# Reshaping a nanobody interface against an AAA family ATPase

The starting design is a 121-residue nanobody set against a helical face of its target, an AAA family ATPase from Hyphomicrobiales.

Target sequence: MPVIAAFNSKGGSTKSTALLVLADSLARQNASVTVIDTDPQRSIANWREQATTSTIEVIEQTSSTGIHKAIKDASAKSAFVFVDMAGFTSDMRTPVVSRADLMIIPMQPSPEDARKAADSFALITSDEETLGRTVDKRILWSRTVPNMISRVERKIMAEIQGNDVPSFTTHLHERSAYKAMMLEGVPLAELNRDEYNGVDKAITNADLLAAELVEYIINKQEKAA

Starting nanobody: QVQLVESGGGSVQAGGSLRLSCAASGVDGEILNMGWFRQAPGKQREFVAAIGGKGRATYYADSVKGRFTITRDNAKNTMYLQMDSLKPEDTAVYYCNAIVKSSSGRVYVYWGQGTQVTVSS

Computed backbone of the complex, before any changes:
Amino acid sequence: MPVIAAFNSKGGSTKSTALLVLADSLARQNASVTVIDTDPQRSIANWREQATTSTIEVIEQTSSTGIHKAIKDASAKSAFVFVDMAGFTSDMRTPVVSRADLMIIPMQPSPEDARKAADSFALITSDEETLGRTVDKRILWSRTVPNMISRVERKIMAEIQGNDVPSFTTHLHERSAYKAMMLEGVPLAELNRDEYNGVDKAITNADLLAAELVEYIINKQEKAA
Amino acid sequence: QVQLVESGGGSVQAGGSLRLSCAASGVDGEILNMGWFRQAPGKQREFVAAIGGKGRATYYADSVKGRFTITRDNAKNTMYLQMDSLKPEDTAVYYCNAIVKSSSGRVYVYWGQGTQVTVSS
Repeated sequence: MPVIAAFNSKGGSTKSTALLVLADSLARQNASVTVIDTDPQRSIANWREQATTSTIEVIEQTSSTGIHKAIKDASAKSAFVFVDMAGFTSDMRTPVVSRADLMIIPMQPSPEDARKAADSFALITSDEETLGRTVDKRILWSRTVPNMISRVERKIMAEIQGNDVPSFTTHLHERSAYKAMMLEGVPLAELNRDEYNGVDKAITNADLLAAELVEYIINKQEKAA
Repeated sequence: QVQLVESGGGSVQAGGSLRLSCAASGVDGEILNMGWFRQAPGKQREFVAAIGGKGRATYYADSVKGRFTITRDNAKNTMYLQMDSLKPEDTAVYYCNAIVKSSSGRVYVYWGQGTQVTVSS
């Protein structure tokens, strides 16, 4: 089944949140989902320990020699496998690139993220050359505000698009509900709406992004046949 | 209302064959994918096979490769699982599913009620 990895050199919190939001959306749609957490911070593993109602299976994998087996075993039982990659650690990166069907690169349209995106693309290209295979890469524009894309942000997006890496049409917007999900340790739909605003809009944003992801992967698989 | 109707389950001796069917009705949109999962007593549900909405791409769990064949009749929105060389470890409830892109542009996952397959040694 499809293996989707999240990779970004800037830091773990945006990457891990985006990946969890996608995994949670698919689980809410009754898909079987496994997340392989390779991050030493254990962000998704810690979330799952608190989110006792979630059906997402989380596997902690800290060994580079075990990552191939972990991915293979998860693919045998789950409709979707997500891998939360820890930074630039090369001993974990190459095994994931060898098995991933899609690399998601979450980034804000900011100068700092633009510099780190170029580094991320170069690292994946190096892995592809070593492995003798290519892997699909897609940018996920993250923490954007709906209908308020500044001129600077548009310029950055255009410059990154010049690297011949496509992006998702759906952005993961700046929404406090995603941070609250991580803080409270619950599935997104279980957030207390008396305490947190915009939960339903966050669910809609997550579900439309997950739909774009699923359609892309399935259509890609159909074309390869 | 999307409905998935399974048929073809039953009992068979080891080395035998069964053919499962899953018919989808009430689809408002496009079936992106259909598949089979199974669950043995006391175990987690596991992937068996999947087929793309156009019937081209097929995927199999390692444990069933070479023994099971998934096909689809697009005109009837029906998926088939031919199960040959059955083993006692294939004993499970078999669930079909479908991933559907609705006319609203959202994705939904639907499940059948399951059909029992029993393989005696």

Residues are numbered sequentially along each chain, without an antibody numbering scheme. All structures and binding changes described here are computed predictions, not observations.

All three binding loops meet the target's C-terminal helix. In CDR1, Leu32 and Asn33 rest against target Ile218. The CDR2 backbone hydrogen-bonds to target Glu222. In CDR3, Lys101 and Arg106 form salt bridges with target Glu215 and Asp207, while Val109 lies along the target's Gln29–Ala31 stretch. Framework residues Phe37 and Phe47 cover a neighboring patch that includes target Ala79 and Met1.

Each mutant is compared with its parent, the best design up to that point.

## The CDR2 edge and the CDR3 flank

Gly52Leu adds a branched side chain to CDR2, where the glycine only grazes target Glu222. Bearing this substitution, the binder is predicted to bind much less strongly. The mutant cannot be placed reliably on the target. Glycine takes little room and permits unusual backbone angles, and this loop may need either property.

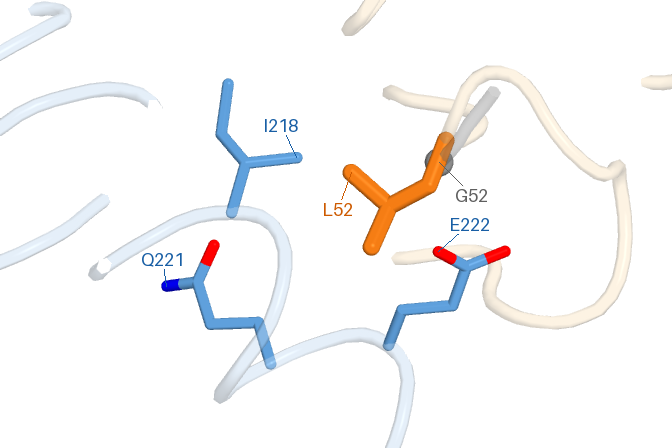
Gly52Leu near target Ile218, Gln221 and Glu222, with the old side chain in gray, the new one in orange and target residues in blue. Only one of the repeated predictions is pictured each time, with dashes for its possible hydrogen bonds; the discussion ignores those that don't recur across predictions.

Val109Thr changes a CDR3 residue that lies against target Gln29, Asn30 and Ala31. Here predicted binding improves greatly. The backbone of Thr109 hydrogen-bonds to the backbone of target Gln29 and to target Asn30. Binder Tyr108 now leans on that glutamine, although binder Asp62 loses its salt bridge to target Lys72. Threonine keeps valine's branched shape but is more polar, which probably lets the chain settle against this polar stretch. The mutant becomes the parent.

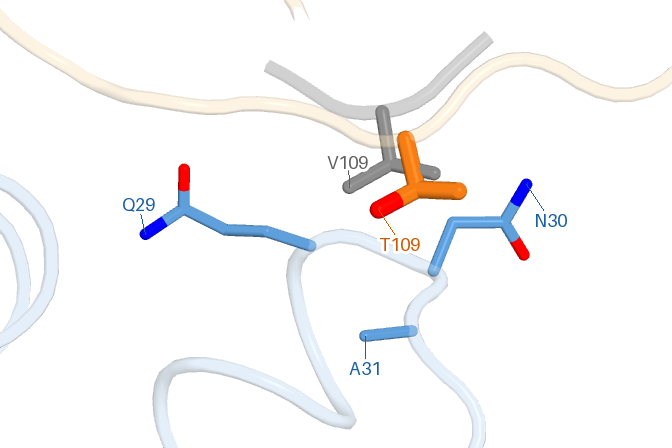
Val109Thr beside target Gln29, Asn30 and Ala31.

Tyr108Glu replaces the ring leaning on target Gln29 with an acid. This binder should bind far less avidly than the parent, and its modelled position is uncertain. Losing the ring may matter, as may adding negative charge to a loop that faces an acidic helix.

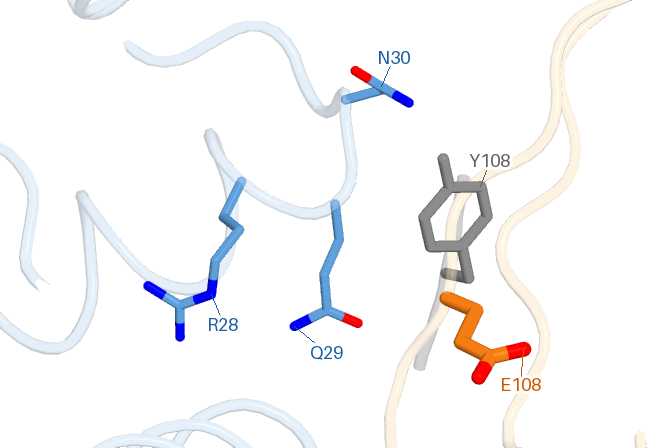
Tyr108Glu near target Arg28, Gln29 and Asn30.

## CDR3 along the C-terminal helix

Arg106Asn shortens a residue that hydrogen-bonds to target Thr204 and lies against target Asp207. Once it is made, the binder is expected to grip far more loosely than the parent. No dependable pose emerges. Asparagine probably lacks both the reach and the positive charge that suit this acidic site.

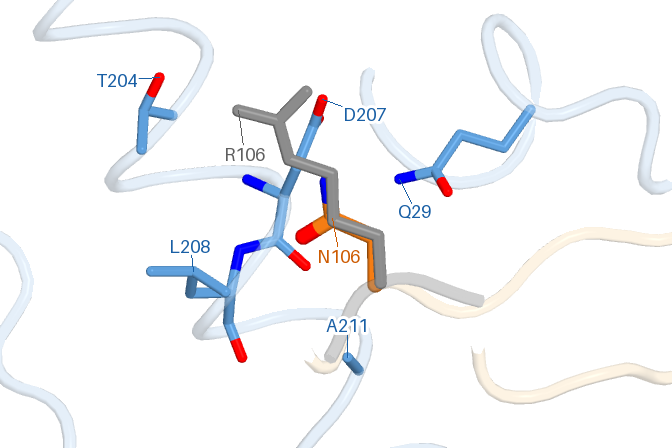
Arg106Asn, laid onto the parent's pose, near target Thr204, Asp207 and Leu208.

Ser104Thr + Arg106Ser + Tyr108Arg alters a serine that brushes target Leu208, the arginine at target Thr204 and Asp207, and the tyrosine against target Gln29. In silico, the combination should lower affinity sharply. Thr104 and Ser106 make no lasting contact, and Arg108 only skims the target's Arg28–Asn30 stretch. Losing Arg106 is a plausible cause, given the previous mutant, but the three effects cannot be separated.

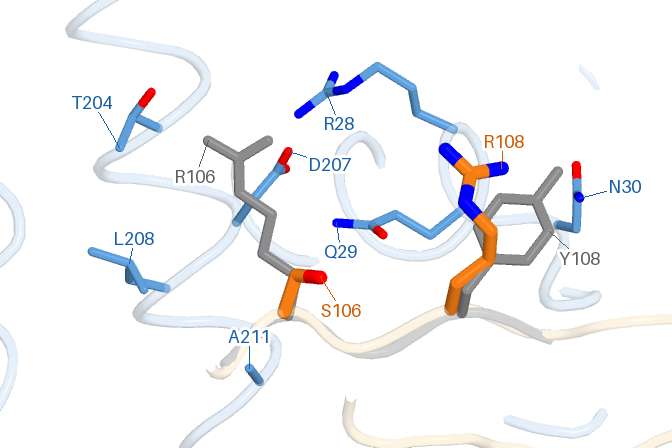
Arg106Ser and Tyr108Arg near target Arg28, Gln29, Asn30, Thr204 and Asp207.

Gly105Arg puts a long, basic side chain where glycine makes only glancing contact with target Leu208 and Ala211. With it, the binder is predicted to bind more strongly. Arg105 touches those residues just as lightly. Elsewhere, binder Asp62 regains its salt bridge to target Lys72, and binder Arg106 loses its hydrogen bond to target Thr204. These contacts do not readily explain the gain, though extra positive charge near an acidic helix may help. This mutant is the new parent.

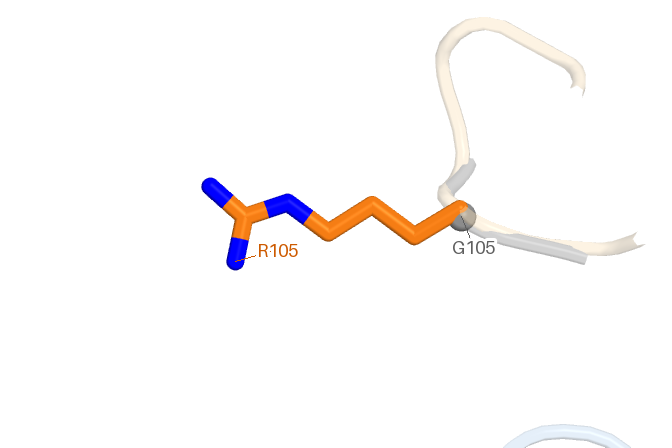
Gly105Arg, with no target residue close enough to be drawn.

## The middle and tip of the helix

Asn33Tyr enlarges a CDR1 residue that rests on target Ile218. The computed consequence is much weaker binding. The ring meets target Met1 instead of Ile218. Binder Gly55 and Tyr59 gain hydrogen bonds to target Glu222 and Gln221, while binder Phe37 loses contact with target Ser78. Among its present neighbors, the tyrosine seems unable to fit without giving up its place on the helix.

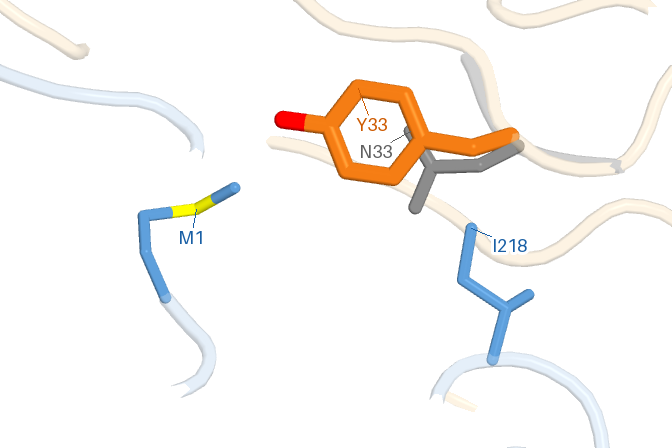
Asn33Tyr with target Met1 and Ile218.

Val107Glu places an acid where valine sits against target Ala211 and Val214. The mutant should bind much less avidly than the parent, and it finds no well-defined position. Burying a charge on this nonpolar patch, close to target Glu215, is likely to be costly.

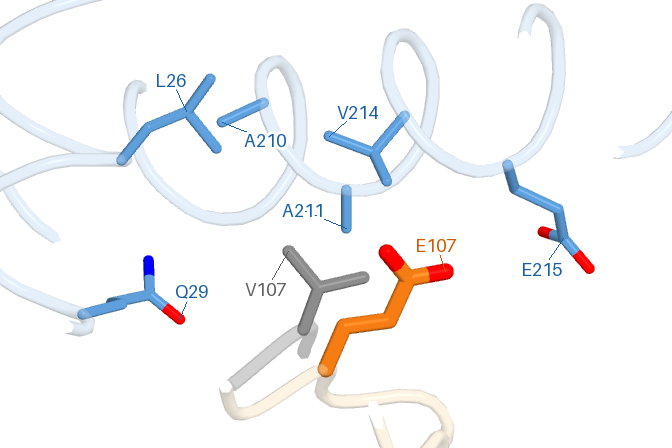
Val107Glu, laid onto the parent's pose, near target Ala211, Val214 and Glu215.

Gly55Thr changes a CDR2 glycine that just reaches target Glu222. Once it is made, the modelled grip is far looser. Yet Thr55 lies against that glutamate and hydrogen-bonds to it, and binder Tyr59 and Arg106 gain hydrogen bonds too. In exchange, binder Lys54 loses its packing against target Glu222, Arg56 loses its backbone hydrogen bond there, and Phe37 leaves target Ser78. A branched residue may distort the turn, so added hydrogen bonds need not mean a better design.

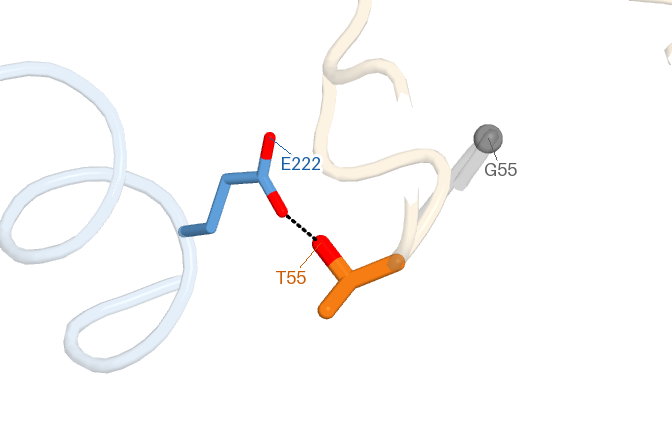
Gly55Thr at target Glu222, with the parent laid onto the mutant's pose.

Arg105Tyr exchanges the arginine that skims target Leu208 and Ala211 for an aromatic residue. In silico, this should lower affinity considerably. Tyr105 makes the same faint contacts, so packing offers no explanation. Arginine does better than both glycine and tyrosine here, which suggests that charge matters more than bulk.

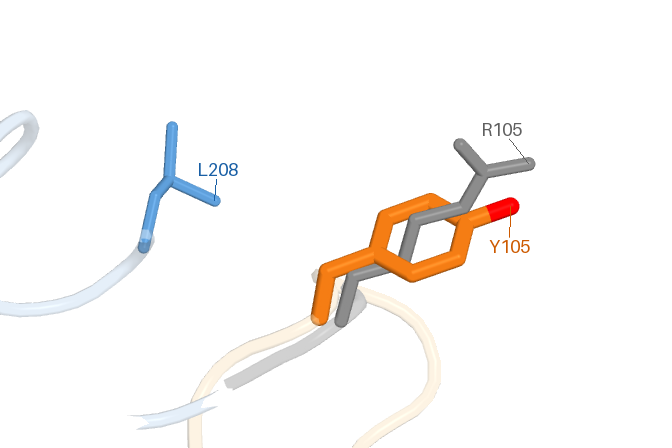
Arg105Tyr beside target Leu208.

Gly52Lys offers a positive charge where glycine grazes target Glu222. Bearing this substitution, the binder is predicted to bind far less strongly, and its placement becomes unreliable. Any attraction to the glutamate is apparently outweighed by the cost of fitting a side chain here.

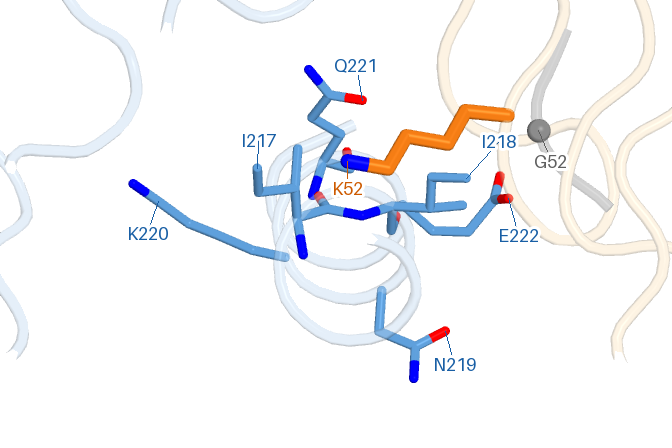
Gly52Lys, laid onto the parent's pose, near target Ile218, Gln221 and Glu222.

## The nonpolar patch and its borders

Asn33Tyr + Ile99Met + Tyr108Asn changes the asparagine on target Ile218, a CDR3 isoleucine against target Phe80 and Ile218, and a tyrosine that by now only brushes target Gln29. Together, they improve predicted binding. Tyr33 contacts target Met1, Phe80 and Ile218, Met99 lies against target Phe80 and Val214, and Asn108 lightly touches target Gln29 and Asn30. Binder Phe37 trades target Ser78 for Ser32, and binder Ala50 reaches target Met1. At target Glu222, binder Arg56 gains a hydrogen bond to the backbone, while it and Lys54 lose packing.

Asn33Tyr alone fared badly, so its context appears to matter. Flexible methionine may leave room for the ring that branched isoleucine does not, but no mutant tests this separately. All three substitutions pass into the new parent.

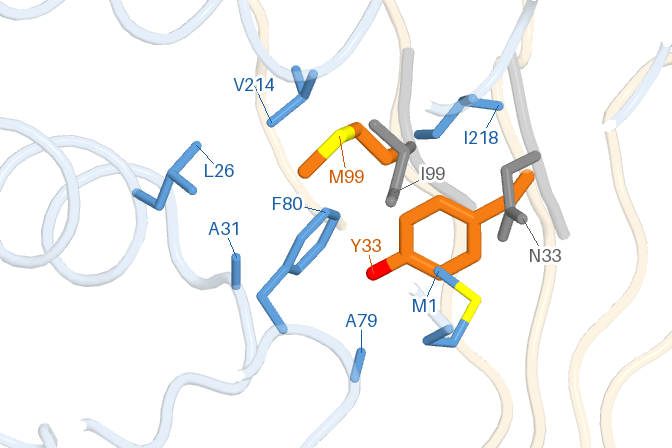
Asn33Tyr and Ile99Met among target Met1, Phe80, Val214 and Ile218.

Gly52Glu brings an acid to the glycine position at the edge of target Glu222. This binder should bind far less avidly than the parent, and no trustworthy pose is found. Charge repulsion may contribute, but nonpolar, basic and acidic replacements all fare poorly, pointing to a need for glycine's small size or flexibility.

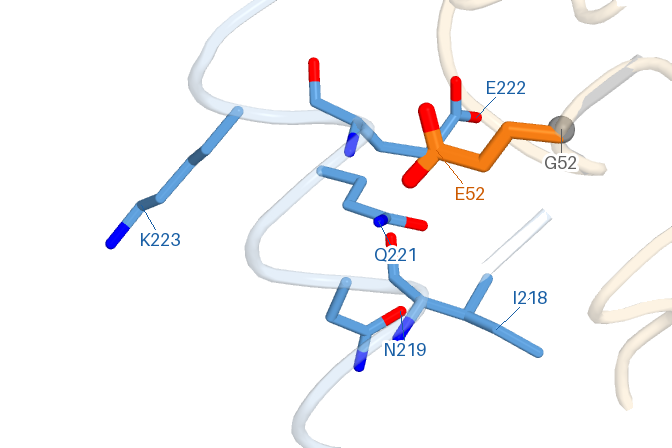
Gly52Glu, laid onto the parent's pose, near target Ile218, Gln221 and Glu222.

Val107Tyr puts a ring in place of the valine against target Ala211 and Val214. Once it is made, the binder is expected to grip more loosely than the parent. Tyr107 hydrogen-bonds to target Ser25 and contacts target Leu26, Gln29, Ala210 and Ala211, but no longer Val214. Binder Thr109 gains a hydrogen bond to the backbone of target Gln29, and binder Arg56 loses its bond to the backbone of target Glu222. The ring seems to be tolerated better than an acid, yet to fit less snugly than valine.

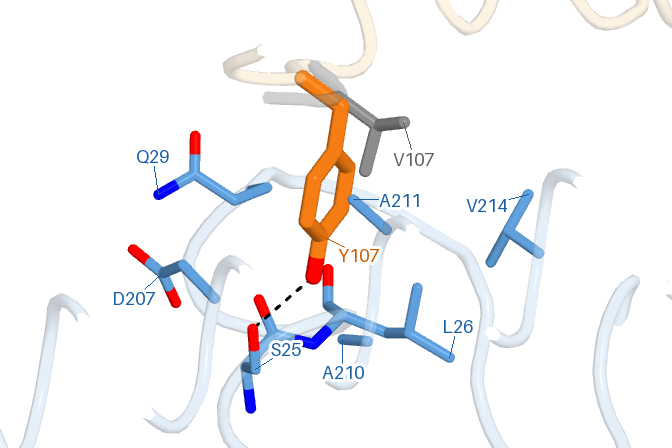
Val107Tyr among target Ser25, Leu26, Gln29, Ala210, Ala211 and Val214.

Leu32Tyr enlarges the CDR1 leucine that rests against target Glu215 and Ile218. In silico, it should lower affinity markedly. The mutant has no convincing pose, perhaps because the longer, rigid side chain crowds the helix.

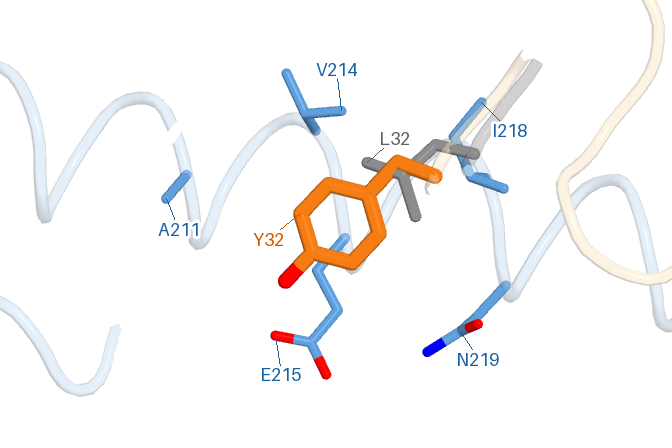
Leu32Tyr near target Val214, Glu215, Ile218 and Asn219.

## What this target wants from a binder

The best design carries Asn33Tyr + Ile99Met + Gly105Arg + Tyr108Asn + Val109Thr. It is predicted to bind far better than the starting nanobody, with a confidently modelled interface.

Final nanobody: QVQLVESGGGSVQAGGSLRLSCAASGVDGEILYMGWFRQAPGKQREFVAAIGGKGRATYYADSVKGRFTITRDNAKNTMYLQMDSLKPEDTAVYYCNAMVKSSSRRVNTYWGQGTQVTVSS

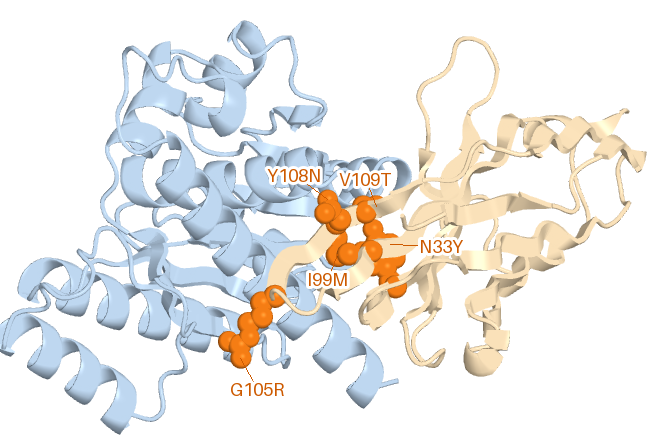
The final complex, with the target in pale blue, the binder in pale orange and the side chains that differ from the start as orange spheres.

The predictions favor closely fitted nonpolar side chains over target Ala211, Val214, Ile218 and Phe80. The binder supplies Leu32, Val107, and Tyr33 with Met99, a pair supported only in combination with Asn108. Along the acidic helix, they favor long, basic residues: Arg106 pairs with target Asp207, Lys101 with target Glu215, and Arg105 lies against target Leu208. Beside the target's Gln29–Ala31 stretch, they favor small, polar Thr109 and its backbone hydrogen bonding. At target Glu222, they favor a CDR2 loop that binds largely through its backbone and keeps Gly52 and Gly55.

On the binder, the changes to avoid are side chains at those glycines, acids at 107 or 108, a shorter residue at 106, tyrosine at 32, 105 or 107, and Tyr33 introduced on its own.